Researcher: The target is a bacterial hydrogenase maturation protease.

Target sequence: MAGILREPTCLVGVGHILRRDDGFGPWIAGAVRPGLSGTKVRVIDAEDVPENFVPVIARADCRNVVFVDAVTAEGPPGSVVFGPLADFGEVESSSTHHLALSLSGKFLEAAGKRVFLLGVVPADLGFGSGLTAAVARTATALRDLILRSAAPPSD

Starting minibinder: GLTKEERRERDKRDLIKHHKKFTEKYKSGKLAKGLKKLGFSDEEVENFAKQMYKIMDEVKDELWNN

This is the structural model for those sequences.
């Protein structure tokens, strides 16, 4: 992940902020955007409609696309998965927005982008705002990792 | 969670819904209006729509013909 964020990258938060941990992607996008100004990472909050941002992402001067979302996967709440989006779908883990991301990913790959998923296992996807404690701890750690990974080397 | 078969049936329903909504935006001109506000040309809008229909057709074939 760190090597990806040193290259021109679109970091795309996906999810619904009123569905508890499904707000993970938008939370990450909002939390990292101020610290990524001047880096090679562009932040997009796509809410729960990532397909609406596909033309913008395809046009952007970025080689990499990282979708940030909740996933159905094995492991306790707050567990992290990361890898090429095409690897997530038919096996043991998939985005909570599987179809929308599948269509978006296929378009972006055809446009020459490398497409990844950064996922968290949710504890609660019911109606309500705010992340659960387990997911919030993971989100805070990932925020700090993203900011460190995208920052230019310090003198 | 959902079984493999239940996920496939969900994806079929979601594809039908997504295709209908996309087509409504395309036919009504809302897709073009939105993208042109972002600086996309008429040709770029048409190319985007054409490619999205191609992808939806490919996914349809995978879901129904698997």
């Amino acid at each position: 992940m760190a090597g990806i964020l040193r290259e021109p990258t679109c970091l795309v938060g996906v999810g619904h902020i009123l569905r508890r941990d499904d707000g993970f992607g938008p939370w990450i996008a909002g939390a990292v955007r101020p610290g990524l100004s001047g880096t090679k990472v562009r932040v997009i909050d796509a809410e729960d409609v990532p397909e609406n941002f596909v033309p913008v992402i395809a046009r952007a001067d970025c080689r990499n696309v990282v979708f940030v979302d909740a996933v159905t996967a094995e492991g306790p709440p707050g567990s992290v998965v990361f890898g090429p989006l095409a690897d997530f779908g038919e096996v043991e883990s998939s985005s909570t927005h599987h179809l929308a991301l599948s269509l978006s990913g296929k378009f972006l790959e055809a446009a020459g982008k490398r497409v990844f998923l950064l996922g968290v296992v949710p504890a609660d996807l019911g109606f309500g705002s705010g992340l659960t404690a387990a997911v919030a701890r993971t989100a805070t750690a990932l925020r700090d990792l993203i900011l460190r990974s995208a920052a230019p080397p310090s003198d | 969670g959902l079984t493999k078969e239940e996920r496939r049936e969900r994806d079929k329903r979601d594809l039908i819904k997504h295709h209908k909504k996309f087509t409504e935006k395309y036919k009504s001109g809302k897709l073009a209006k939105g993208l042109k506000k972002l600086g996309f040309s008429d040709e770029e809008v048409e190319n985007f729509a054409k490619q999205m229909y191609k992808i939806m057709d490919e996914v349809k074939d995978e879901l129904w013909n698997n």

Modeller: Every structure and every effect on binding discussed here is a computed prediction, not a measurement.

Researcher: The first mutant changes the binder's Phe48 to His and Val59 to Tyr, both in helix 3. Phe48 lies against target Val54, Pro55 and Phe107, and Val59 against target Leu103 and Lys106. What happens?

Modeller: Predicted binding is much weaker, and both mutations are dropped. The binder has no reliable placement, so its contacts cannot be read. A polar ring may suit the hydrophobic patch poorly, or tyrosine may be too bulky.

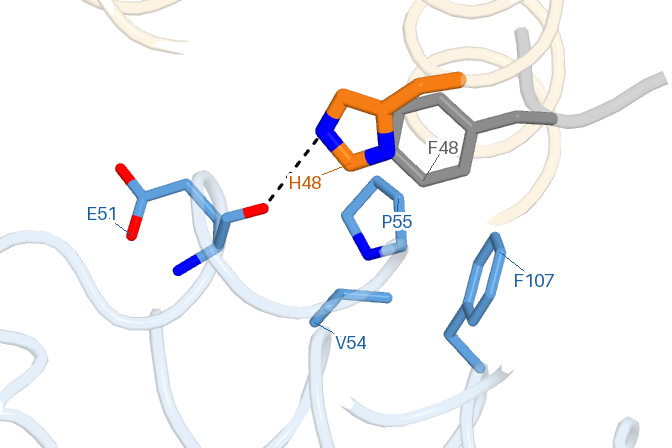
Phe48 to His near target Glu51, Val54, Pro55 and Phe107, with the old side chain gray, the new one orange and target residues blue. Throughout, dashed lines are the polar contacts of just the one model drawn; the text follows the consensus of the predictions, so the two can differ.

Researcher: What about Asp11 to Asn with Asp14 to Glu, in helix 1? Asp11 grazes target His98 and Leu99, and Asp14 rests on that leucine.

Modeller: The calculation disfavors the pair, so the starting design stays. Asn11 remains marginal, while Glu14 only brushes target Leu99. Either the lost charge or the looser contact could matter.

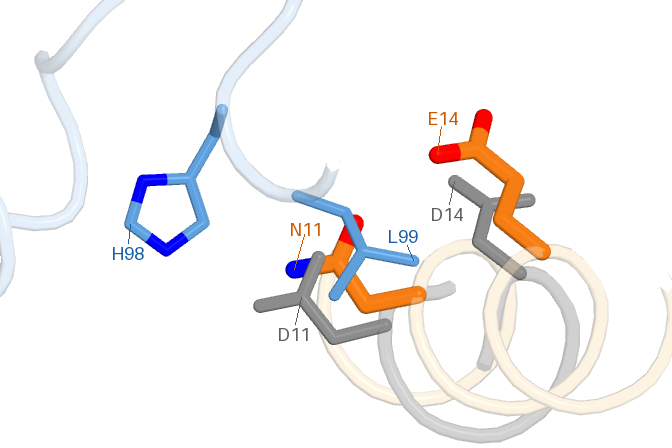
Asp11 to Asn and Asp14 to Glu beside target His98 and Leu99.

Researcher: And Gly1 to Met? That terminal glycine has no lasting contact with the target.

Modeller: Predicted binding is stronger, making this the running best. Met1 reaches target Glu92, perhaps because its flexible side chain offers surface that glycine lacks.

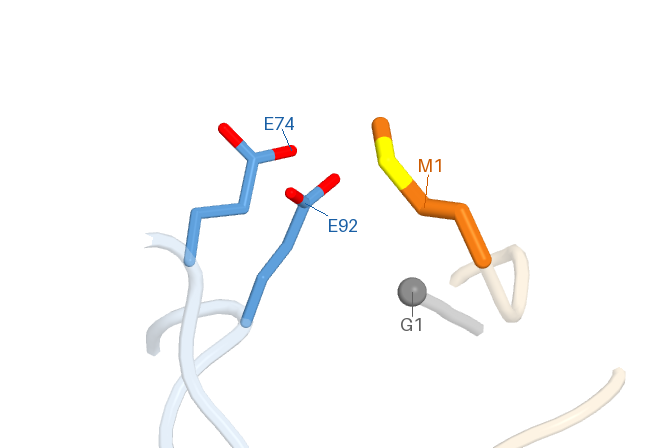
Gly1 to Met near target Glu74 and Glu92, with the old binder laid onto the new pose.

Researcher: Next is Phe48 to Tyr, at the ring that meets target Val54, Pro55 and Phe107.

Modeller: The calculation favors it, and Tyr48 joins Met1 in the running best. It keeps those contacts and adds a hydrogen bond to the backbone of target Glu51, while binder Leu38 gains contact with target Val56. The hydroxyl probably anchors the ring without sacrificing hydrophobic packing.

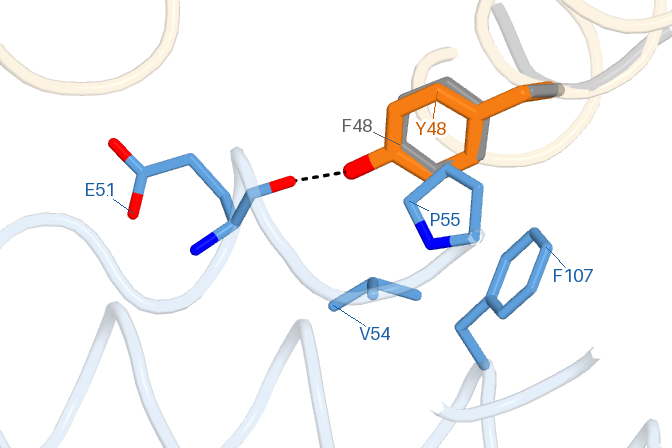
Phe48 to Tyr among target Glu51, Val54, Pro55 and Phe107.

Researcher: How does His18 to Gln fare? This helix 1 histidine touches target Glu51, Ala100 and Leu103.

Modeller: It weakens predicted binding and is discarded. Of those target residues, Gln18 retains only Ala100, although binder Asp11 now meets target Leu99. The flat, polar ring seems better at spanning acidic and hydrophobic neighbours.

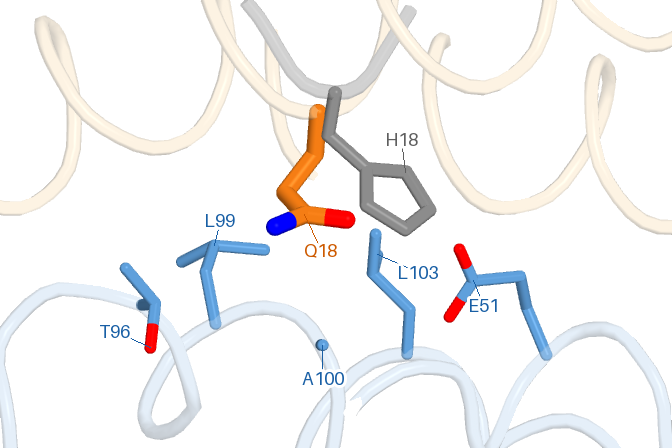
His18 to Gln with target Glu51, Thr96, Leu99, Ala100 and Leu103.

Researcher: Suppose we combine Asp14 to Glu with Tyr48 to Asp. Asp14 contacts target Leu99, and Tyr48 has its hydrophobic patch and backbone hydrogen bond.

Modeller: This mutant is disfavored by the calculation. Glu14 still touches target Leu99. Asp48 forms a salt bridge with target Arg59 and keeps Phe107, but loses Val54, Pro55 and the hydrogen bond. Binder Arg7 gains target Glu92, while binder Lys25 loses its salt bridge to target Glu51. The new charge pair may be poor compensation for the ring.

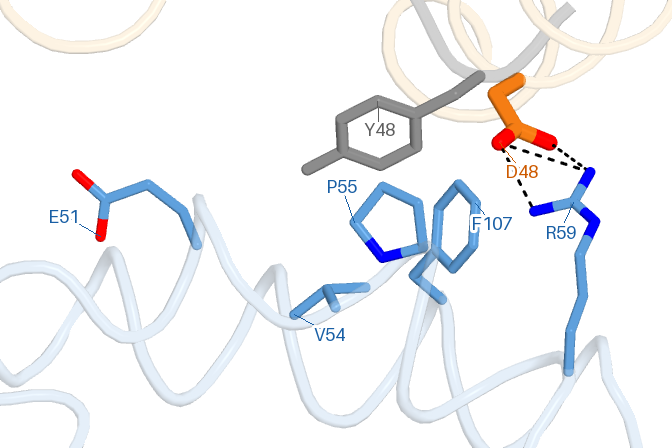
Tyr48 to Asp with target Glu51, Val54, Pro55, Arg59 and Phe107.

Researcher: What of Gln51 to Met, where the binder's helix 3 leans on target Phe107?

Modeller: Predicted binding weakens, so Gln51 stays. Methionine touches the same ring, and the contacts leave the difference unexplained.

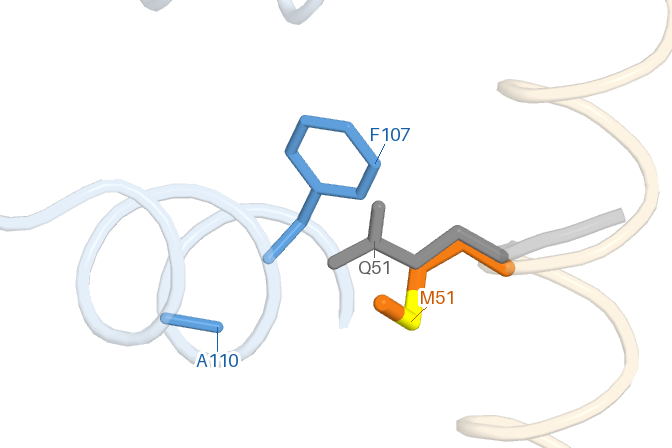
Gln51 to Met beside target Phe107 and Ala110.

Researcher: Now take Tyr48 to Phe with Met52 to Arg. Tyr48 hydrogen-bonds to target Glu51, and Met52 sits against target Leu103 and Phe107.

Modeller: The calculation strongly disfavors this combination. Phe48 loses the hydrogen bond and target Val54, and Arg52 merely skims target Glu51 and Phe107. Binder His18 and Lys25 release target Glu51, and binder Leu38 leaves target Val56. Both removing the hydroxyl and putting charge on a hydrophobic surface could contribute.

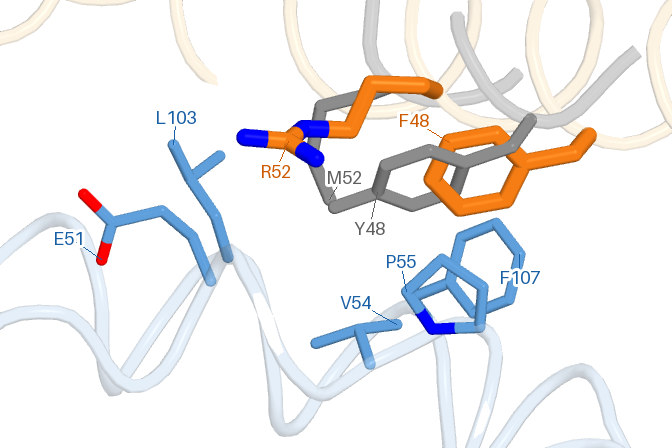
Tyr48 to Phe and Met52 to Arg near target Glu51, Val54, Pro55, Leu103 and Phe107.

Researcher: And Leu35 to Lys, in helix 2, with Tyr48 to Glu? Both original side chains touch target Pro55.

Modeller: Binding is predicted to be far weaker, leaving the running best unchanged. Both replacements still reach the proline, but Glu48 lacks the hydrogen bond and target Val54. Binder His18, Lys25 and Ile55 also lose target Ala100, Glu51 and Leu103, respectively. Charges probably fit badly around this nonpolar patch.

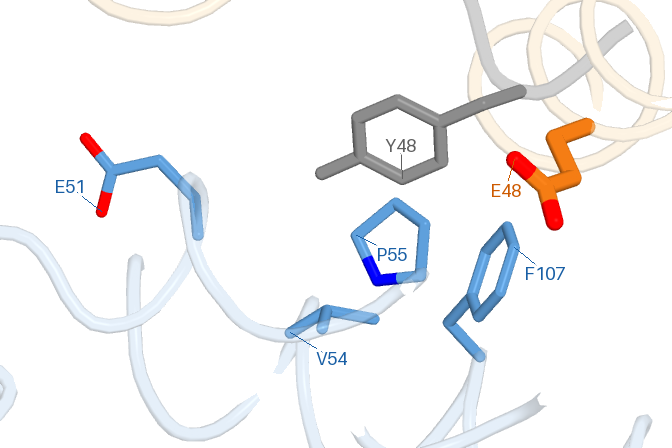
Tyr48 to Glu among target Glu51, Val54, Pro55 and Phe107.

Researcher: Another mutant has Leu35 to Phe and Ile55 to Leu. Leu35 meets target Pro55, and Ile55 covers target Leu103, Lys106 and Phe107.

Modeller: It is heavily disfavored by the calculation and set aside. Phe35 adds target Asn52, but Leu55 and binder Val59 both lose target Leu103. Shape may matter as much as hydrophobicity, though neither mutation is isolated.

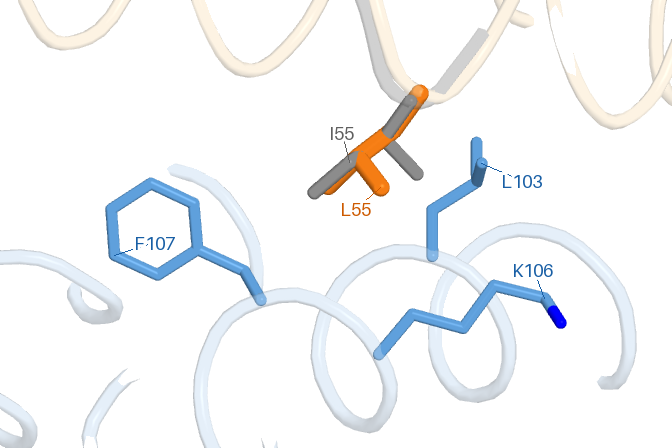
Ile55 to Leu against target Leu103, Lys106 and Phe107.

Researcher: In helix 1, what do Arg10 to Phe and Leu15 to Ile do? Arg10 lightly touches target Ser94 and His98, while Leu15 rests on target Leu99.

Modeller: Predicted binding falls sharply, so neither is kept. Phe10 finds no stable partner. Ile15 touches target Leu99 and Leu103, but binder His18 loses target Glu51. An exposed aromatic ring or a branch close to the backbone might unsettle the helix.

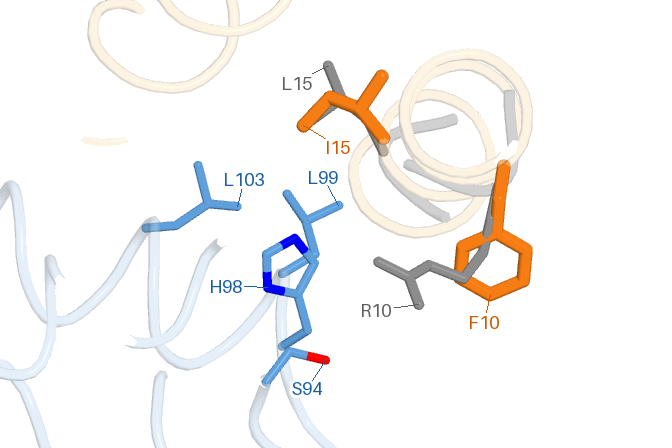
Arg10 to Phe and Leu15 to Ile near target Ser94, His98, Leu99 and Leu103.

Researcher: What about Met1 to Tyr, where methionine reaches target Glu92?

Modeller: The calculation disfavors it, and Met1 remains. Tyr1 loses that contact and only grazes target Glu74. A rigid ring may adapt less readily than methionine.

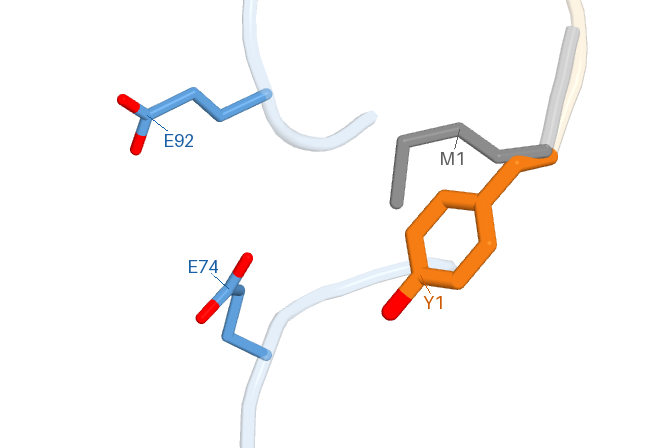
Met1 to Tyr near target Glu74 and Glu92.

Researcher: Consider Lys27 to Glu with Leu38 to Asp. Lys27, in helix 1, has no consistent target contact, and Leu38, in helix 2, touches target Val56.

Modeller: Together they give stronger predicted binding, and both enter the running best. Glu27 stays clear of the target, and Asp38 still touches target Val56, so the contacts do not explain the gain. The added negative charge might help, but neither mutation can be credited alone.

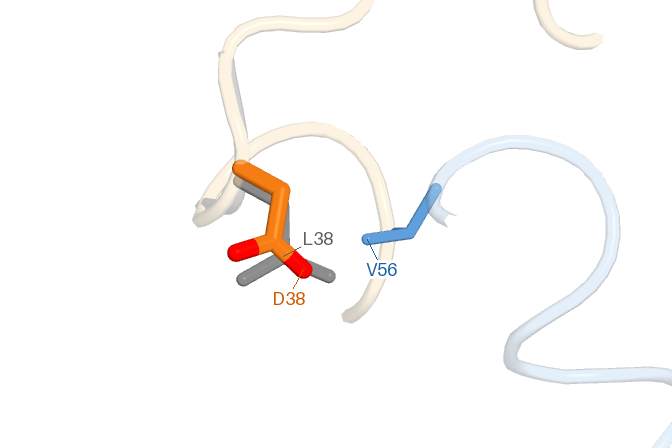
Leu38 to Asp beside target Val56.

Researcher: What does Tyr48 to Phe do by itself? The tyrosine still bonds to the backbone of target Glu51 and covers Val54, Pro55 and Phe107.

Modeller: Predicted binding is much weaker, so tyrosine stays. Phe48 preserves the packing but cannot make the hydrogen bond. Binder Phe22 loses target Glu51 and binder Met52 loses target Leu103, although binder Arg10 and Asp11 gain hydrogen bonds to target His98. This isolates the hydroxyl, which appears to help seat the wider interface.

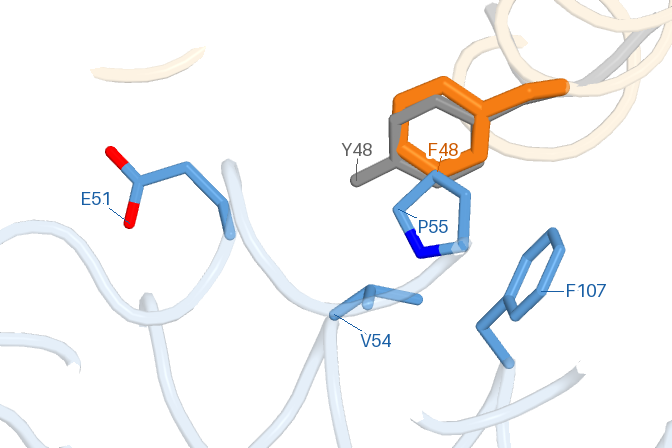
Tyr48 to Phe with target Glu51, Val54, Pro55 and Phe107.

Researcher: And Asp14 to Glu alone, against target Leu99?

Modeller: Predicted binding is essentially unchanged, and Asp14 is retained. Glutamate makes the same contact. That points toward Asn11 and Asp48 in the earlier pairs, although those mutants had different backgrounds.

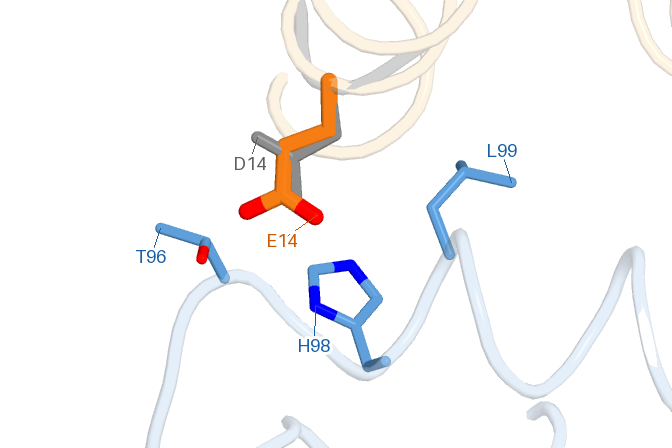
Asp14 to Glu near target Thr96, His98 and Leu99.

Researcher: How about Lys21 to Gln, at a helix 1 position with no regular target partner?

Modeller: The calculation has no real preference, so the running best stands. Gln21 has no partner either, which probably explains the tolerance.

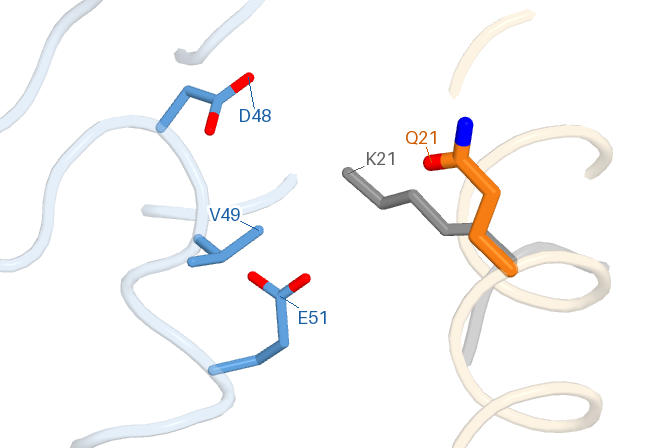
Lys21 to Gln near target Asp48, Val49 and Glu51.

Researcher: Take Leu15 to Asp with Phe40 to Asp. Leu15 contacts target Leu99, and Phe40, in a loop, lies across target Pro55, Val56 and Arg59.

Modeller: The pair is strongly disfavored by the calculation and dropped. The binder shifts. Asp15 touches target His98 and Leu99, hydrogen-bonding to the latter's backbone, and Asp40 keeps only target Arg59, as a salt bridge. Binder Lys4, Arg10 and Asp11 find new partners, but binder Asp14, His18 and Lys25 lose target Leu99, Leu103 and Glu51, respectively. The new polar contacts apparently cannot replace the hydrophobic ones.

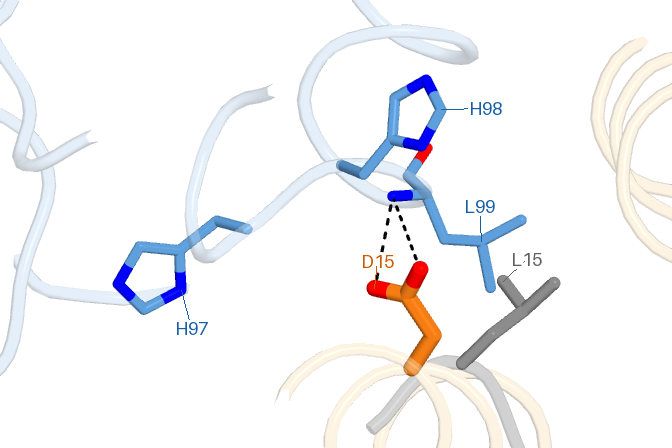
Leu15 to Asp near target His97, His98 and Leu99, with the old binder laid onto the new pose.

Researcher: What about His18 to Leu with Met56 to Leu? His18 spans target Glu51, Ala100 and Leu103, and Met56, in helix 3, also touches that leucine.

Modeller: Predicted binding is far weaker. Leu56 keeps its contact, but Leu18 touches only target Leu99 and Ala100. Binder Phe22 and Lys25 lose target Glu51, and binder Met52 loses target Leu103. As with glutamine, losing histidine's reach may be costly, though Leu56 could contribute.

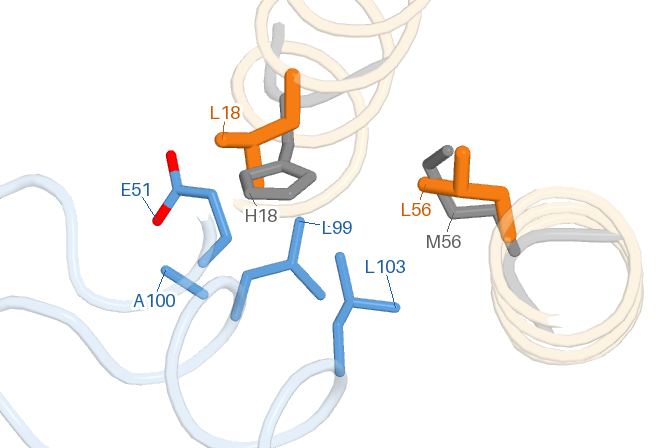
His18 to Leu and Met56 to Leu among target Glu51, Leu99, Ala100 and Leu103.

Researcher: Which design is best overall?

Modeller: The one carrying Gly1 to Met, Lys27 to Glu, Leu38 to Asp and Phe48 to Tyr. Its predicted binding is much stronger than the starting design's, and its interface is modelled with confidence.

Final sequence: MLTKEERRERDKRDLIKHHKKFTEKYESGKLAKGLKKDGFSDEEVENYAKQMYKIMDEVKDELWNN

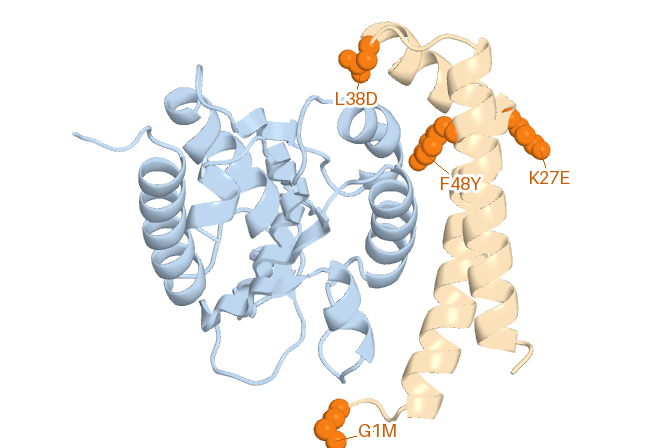
The whole final complex, with the target pale blue, the binder pale orange and side chains that differ from the start as orange spheres.

Researcher: What does this target want from a binder?

Modeller: The predictions favor close hydrophobic packing with well-placed polar anchors. The clearest preference is tyrosine at binder position 48, its ring over target Val54, Pro55 and Phe107 and its hydroxyl bonded to the backbone of target Glu51. They also favor binder His18 spanning target Glu51, Ala100 and Leu103, and binder Gln51 beside target Phe107. Met1 is preferred too, although its contact does not persist in the final model.

Nonpolar binder residues carry much of the rest: Leu15 on target Leu99, Leu35 and Phe40 around target Pro55, and Met52, Ile55, Met56 and Val59 around target Leu103. Their individual preferences are less certain, because they change only in pairs. Binder Lys25 and Glu44 add salt bridges to target Glu51 and Arg59.

The calculation tolerates modest changes at binder positions 14 and 21, and favors acids at 27 and 38 together. It argues against removing the Tyr48 hydroxyl, replacing His18, trading central hydrophobic side chains for charges, or assuming that similar hydrophobic residues are interchangeable.